The target is a spore coat protein from Alicyclobacillaceae.

Target sequence: MLEGCTMTPSEGHDVSIRGRKNIEVTGVSSVESFDVNQFSLITSGGPLAIRGTNLHMKHLDLEEGVVVIEGTLSSLDYTVDGKNSKKSLAKRLLR

Starting binder: SKKREQIKAQLKNLHKLLDKKIKEIKASGKGGSKKARKKIRKLKKIFQNLIDQLQEKLKKAKS

Folding the sequences together gives this model.
């Protein structure tokens, strides 16, 4: 199974997207910031930026580590977690 | 302006969600318990941080 080759499976962190309008994120440690166009979350899978339009937080439960966002999803971007984060290397690799 | 209205809408949504979640915590068990108060305090801290960020953005958007 090729899935077993990832460095660390994010079994405590998942993103579920329904119709590009309802985004459920698990494994969330905190909500760093948000806007109608972007949510910045700290997850066990790393810092995650969710971009879209008319985004708003529908539900938050940090004991379970769940955040539900409603709106129209445009992109998901896991920002680089580590020493290379300032260079935006993950952004270049994801293009 | 449109930016200010969007920020105000987000602030309103945060307060609504916080109130809803507090009610859920109080209703889910023995409302008013020490565990429930601790959950509410943690929740308020997170929401306050987000509210502060939005209020700063609102100031920059000029009234």
């Amino acid at each position: 199974m090729l899935e077993g080759c990832t460095m660390t499976p994010s079994e405590g962190h998942d993103v579920s997207i329904r119709g590009r309008k309802n985004i459920e994120v698990t494994g969330v440690s905190s909500v760093e910031s948000f806007d109608v166009n972007q949510f910045s979350l700290i997850t066990s899978g790393g810092p995650l930026a969710i971009r879209g339009t008319n985004l708003h937080m529908k539900h938050l439960d940090l004991e379970e580590g769940v955040v539900v966002i409603e709106g129209t999803l445009s992109s998901l971007d896991y920002t680089v977690d580590g020493k290379n984060s300032k260079k935006s290397l993950a952004k270049r690799l994801l293009r | 302006s449109k930016k200010r209205e969007q920020i105000k809408a987000q602030l309103k949504n945060l307060h609504k969600l916080l109130d809803k979640k507090i009610k859920e915590i109080k209703a889910s068990g023995k409302g008013g318990s020490k565990k429930a108060r601790k959950k509410i305090r943690k929740l308020k801290k997170i929401f306050q941080n987000l509210i502060d960020q939005l209020q700063e953005k609102l100031k920059k958007a000029k009234s």

All structures and binding effects described here were predicted by computer, and none was measured in a laboratory.

Upon K21N+K38R, the complex was predicted to form more readily. On the binder's first helix, position 21 traded a salt bridge with target D61 for a hydrogen bond to the backbone of target L60. Position 38 had no steady contact either way, and binder N13 and L17 lost some packing. The backbone bond was a plausible source of the gain, though neither change was tested alone. This candidate became the parent.

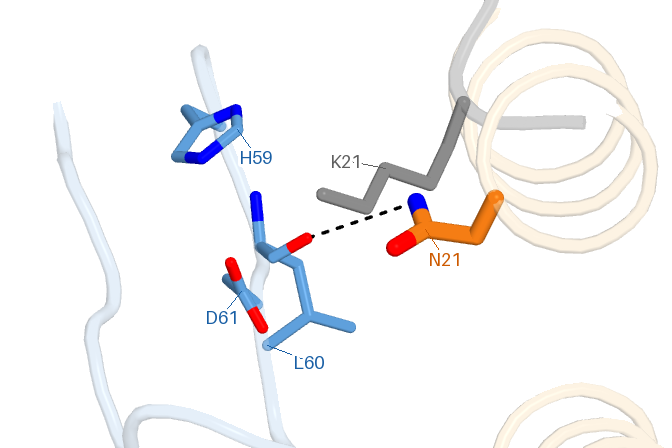
K21N beside target H59, L60 and D61, with the old side chain gray, the new one orange and target residues blue. Here and below, any dashes link polar atoms that lie close in one sampled model; only those that persist from model to model count as bonds in the text.

Where Q53H was made, on the second helix, predicted affinity slipped. The glutamine had hydrogen-bonded to the backbone of target E32 and rested against S33. With histidine, the binder could not be placed reliably, perhaps because a rigid ring could not reproduce that flexible amide's bond.

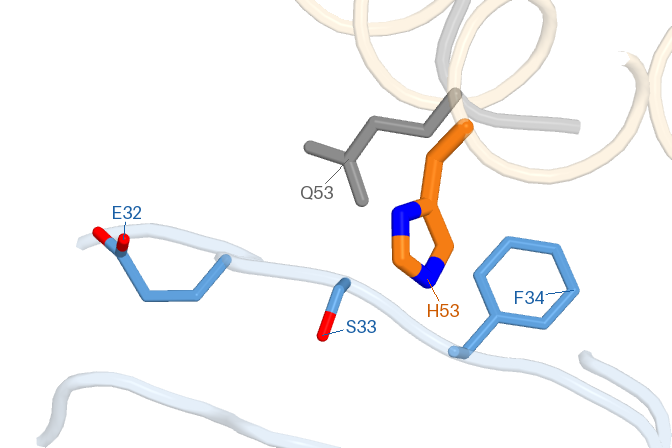
Q53H near target E32, S33 and F34.

In the prediction, Q10N came out probably indistinguishable from the parent. The shorter amide kept its contact with target F34 but no longer reached D35, while binder L17 regained contact with target K58. The parent stayed.

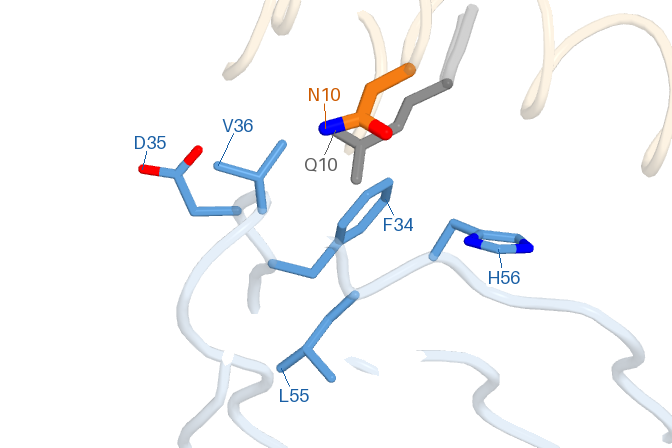
Q10N near target F34, D35 and V36.

With L50Y, the modelled complex formed about as readily. Leucine had nestled against target V31, S33 and F34. Tyrosine met F34, D35 and V36 and hydrogen-bonded to the target's L55 backbone, in a shifted pose that cost binder K39 its salt bridge with target E63. Gains and losses seemed to cancel, and leucine was kept.

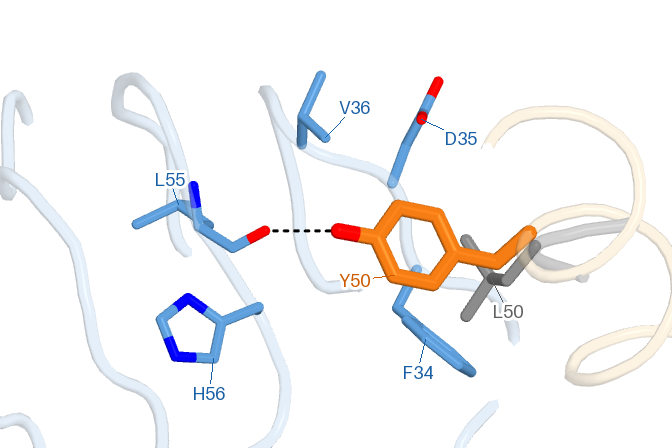
L50Y near target F34, V36 and L55, with the old binder laid onto the new pose.

Predicted affinity was preserved with L17M. Leucine touched target M57, and the longer methionine also reached H59 and L60. The extra contact brought no evident benefit, so the change was left behind.

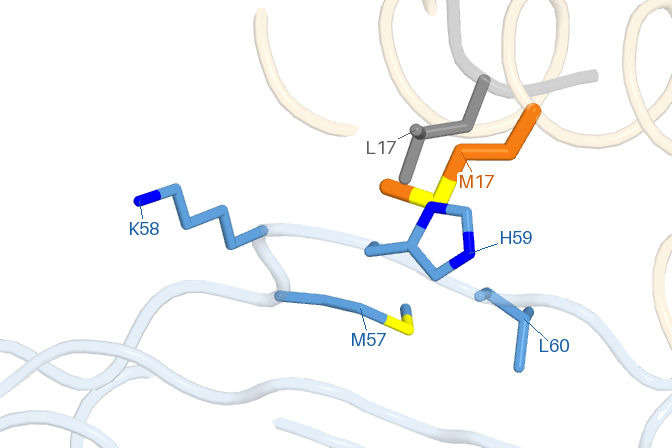
L17M alongside target M57, H59 and L60.

Q10F+N49Y was predicted to be a looser binder than the parent. Binder Q10 had lain against target F34 and D35, while N49 only grazed target E32. No dependable pose emerged with the aromatic rings in place, and either could have been responsible.

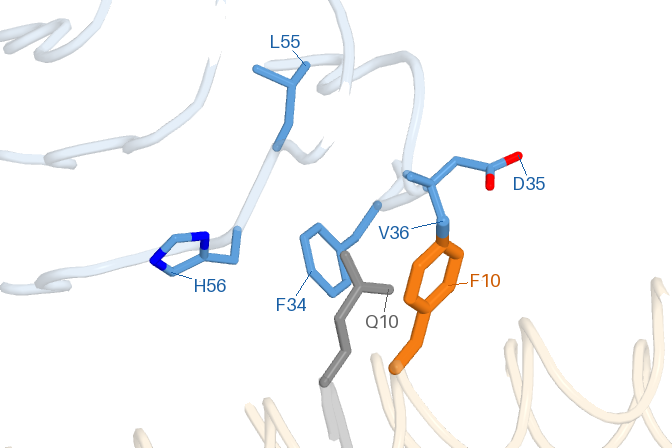
Q10F near target F34, D35 and V36.

After Q6M+Q53F, the complex was predicted to form far less readily, and its arrangement was uncertain. Binder Q6 had only brushed target V36, but Q53 had held the target's E32 backbone. Phenylalanine's side chain cannot hydrogen-bond that way, making it the likelier culprit given the histidine result.

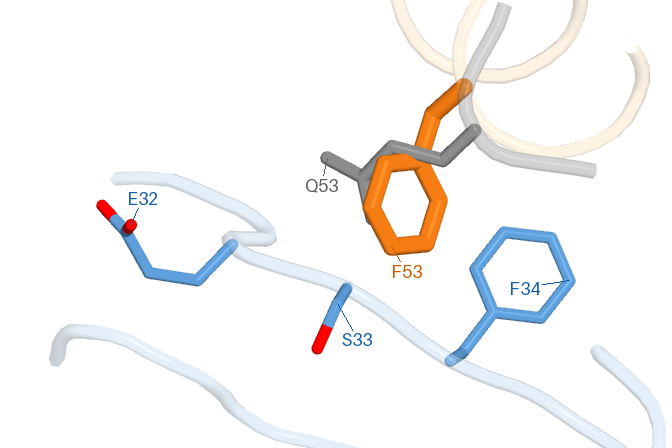
Q53F near target E32, S33 and F34.

With H15Y+S28R+L43V, computed affinity climbed. Serine 28 had made no lasting contact, whereas arginine reached target E64 and formed a salt bridge. Binder position 43 still touched target L62, and position 15 stayed out of the interface. Binder N21 also gained a hydrogen bond to the target's L62 backbone, and F47 settled against that leucine. The credit could not be divided, and all three changes entered the parent.

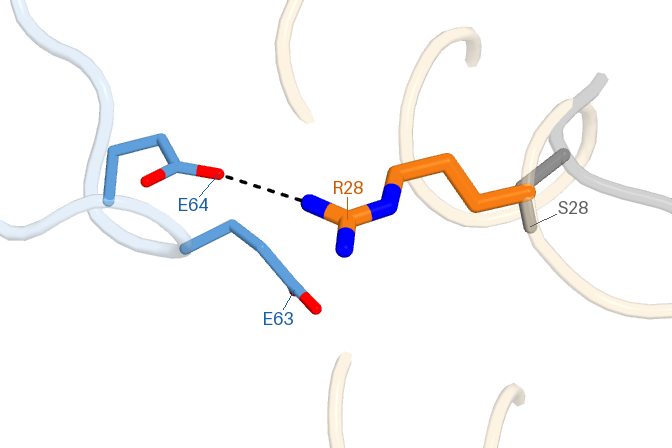
S28R near target E63 and E64, with the old binder laid onto the new pose.

E24K looked far tighter than the parent in the prediction. The binder's glutamate had sat close to target D61, negative charge against negative charge. Lysine lay against D61 and formed salt bridges with both it and target E64. Turning repulsion into attraction likely explained the size of the gain, and the change was carried forward.

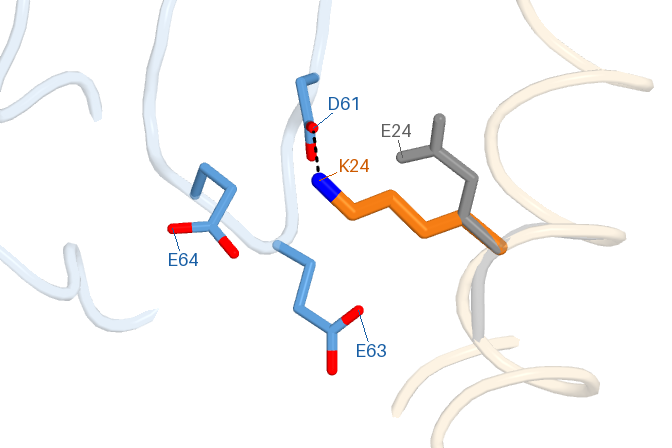
E24K near target D61, E63 and E64, with the old binder laid onto the new pose.

Upon L17M+K45R+L50N, the modelled complex formed less readily. Methionine 17 again reached target L60, but arginine 45 lost the lysine's contact with target C5. Asparagine 50 hydrogen-bonded to the target's V31 backbone and still touched F34, yet gave up leucine's packing against V31 and S33. Since L17M had been neutral earlier, suspicion fell on the other two changes.

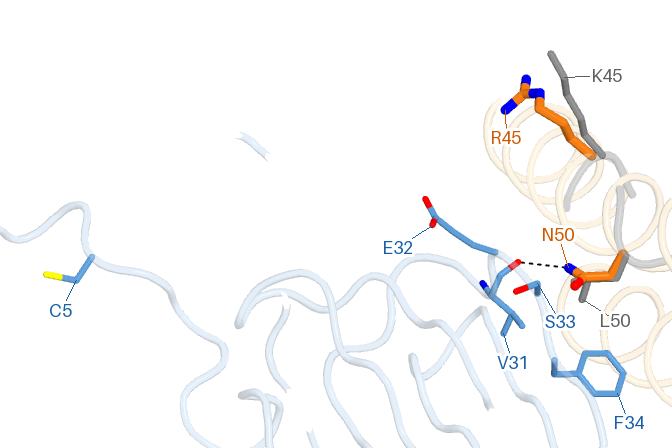
L50N and K45R near target C5, V31, S33 and F34.

Where N49R was made, expected affinity held steady. Asparagine had hardly reached target E32. Arginine formed a salt bridge with it, plus hydrogen bonds to target S30 and the V31 backbone. These contacts did not explain the flat result, and the parent was retained.

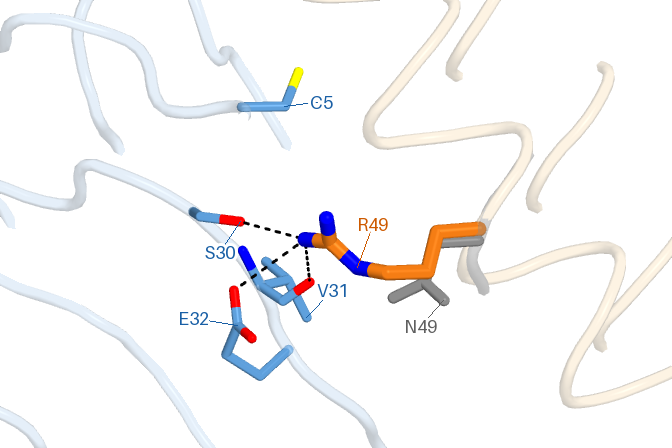
N49R near target S30, V31 and E32.

Q6F+N21M+K39V was modelled as far looser than the parent, with no trustworthy pose. Binder Q6 had touched target V36, N21 had bonded to the backbone of target L60 and L62, and K39 had met target M7 and paired with E63. The hydrophobic replacements could supply neither those hydrogen bonds nor the salt bridge, though their separate costs were unknown.

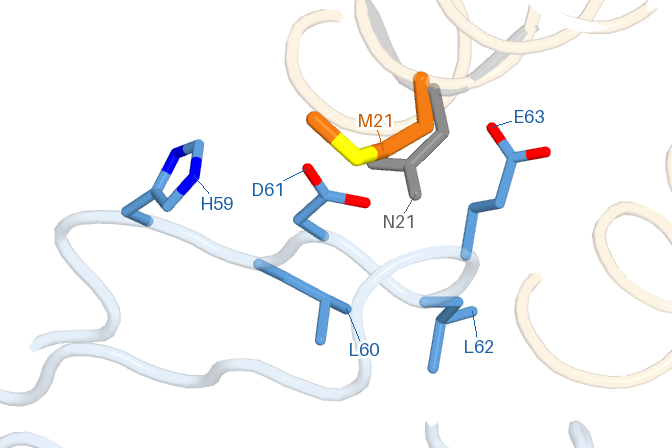
N21M near target L60, D61 and L62, with the variant laid onto the earlier design's pose.

Given Q6T+K24I+K39Y, the complex was computed to form far less readily. Threonine 6 scarcely reached target V36, and isoleucine 24 lost the salt bridges to target D61 and E64. Tyrosine 39 leaned on target E63 but lacked the lysine's charge pairing and its contact with M7. The binder had shed positive charge just where the target was acidic.

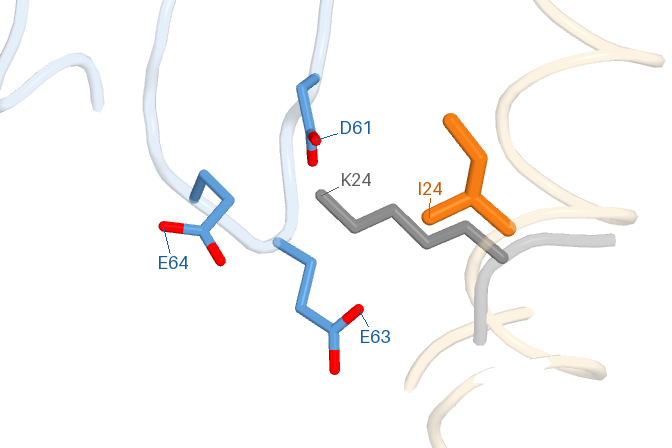
K24I near target D61, E63 and E64.

With K24I alone, predicted affinity fell steeply. In place of lysine's salt bridges, isoleucine made only glancing contact with target D61 and E63, and binder R28's added packing on target E64 did not compensate. Isoleucine has no negative charge to repel, so the attraction itself appeared to matter at position 24.

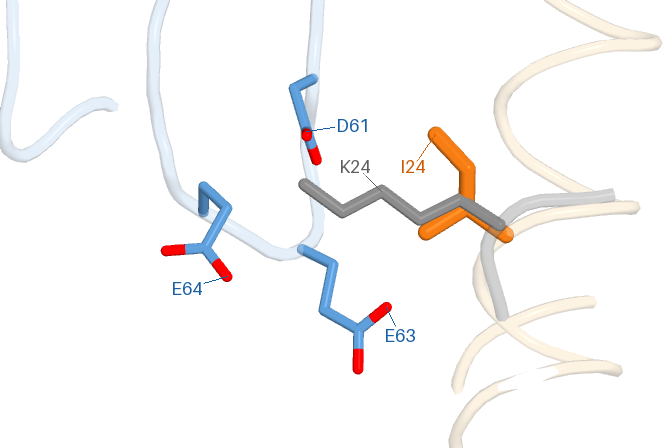
K24I on its own, beside target D61, E63 and E64.

Q6M+L50N was predicted to bind more loosely than the parent. Methionine 6 touched target V36 much as glutamine had, while asparagine 50 again swapped packing on target V31 and S33 for a backbone hydrogen bond. Both candidates carrying L50N lost ground and L50Y did not, suggesting that this site preferred a larger, more hydrophobic side chain.

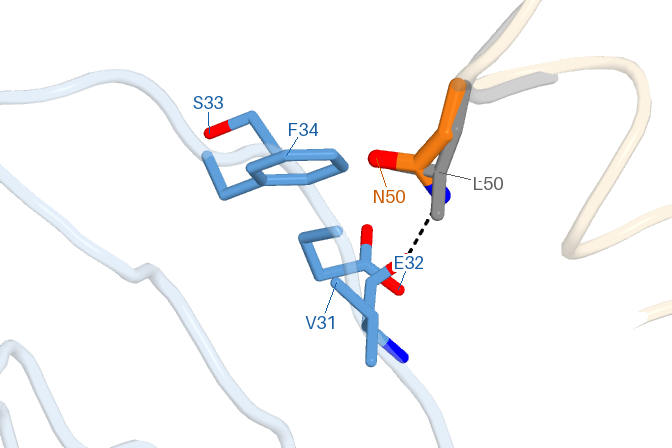
L50N near target V31, S33 and F34.

Following Q6M+R28A+Q53N, the complex was expected to form less readily. Binder position 6 kept its contact with target V36, but alanine 28 lost the salt bridges to target E63 and E64. Asparagine 53, one carbon shorter than glutamine, only skimmed target E32 and S33 and missed the backbone bond. Either loss could have accounted for the decline.

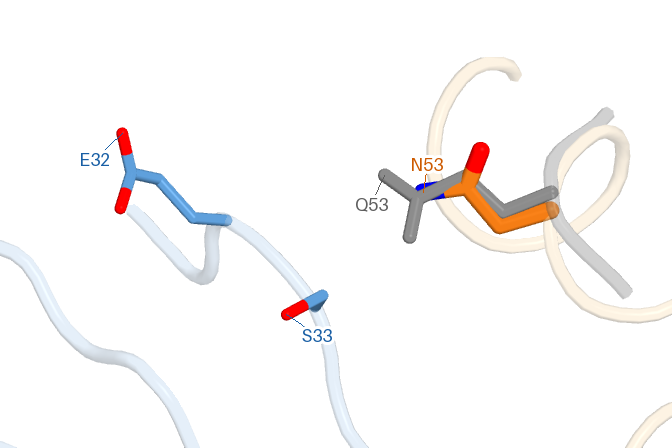
Q53N near target E32 and S33.

Where N21W was made, modelled affinity dropped sharply and no convincing pose remained. Asparagine's small amide had bonded to the backbone of target L60 and L62. Tryptophan probably could not match that geometry and may also have crowded the strand.

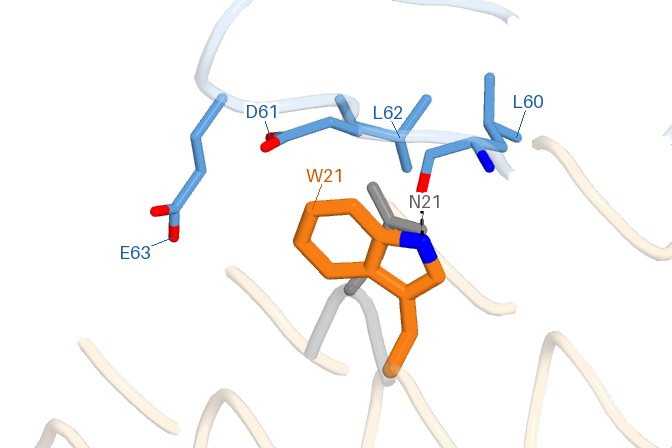
N21W near target L60, D61, L62 and E63.

The best design was therefore the parent established by E24K, carrying H15Y+K21N+E24K+S28R+K38R+L43V. It had a confidently modelled interface and was predicted to bind far better than the starting binder.

Final binder: SKKREQIKAQLKNLYKLLDKNIKKIKARGKGGSKKARRKIRKVKKIFQNLIDQLQEKLKKAKS

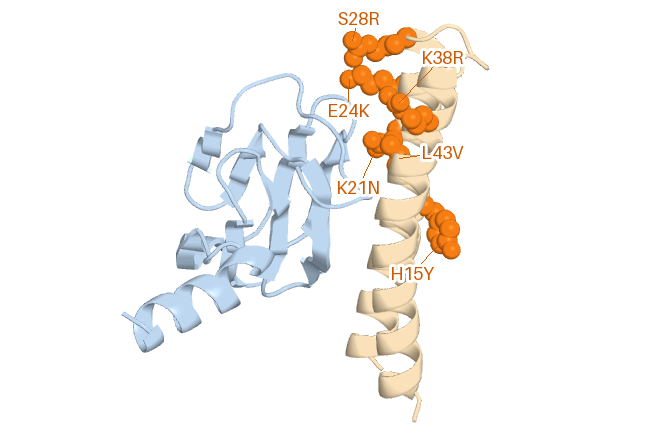
The whole final complex, with the target pale blue, the binder pale orange and the side chains that differ from the start as orange spheres.

For this target, the predictions favored positive charge facing the acidic D61, E63 and E64. The clearest case was lysine at binder position 24, supported by R28 and K39, whose contributions were never isolated. They also favored amides of the right length along the target's exposed backbone: binder N21 for target L60 and L62, and binder Q53 for target E32.

Hydrophobic side chains filled in the rest. Binder L14, L50 and L54 gathered around target F34, L17 met target M57, and V43, I46 and F47 covered target L62, although several of these were never varied. The predictions argued against an acidic or hydrophobic residue at binder position 24, rings at 21 or 53 and, less certainly, a small polar residue at 50. Simply adding contacts, as at binder positions 17 and 49, brought no predicted gain.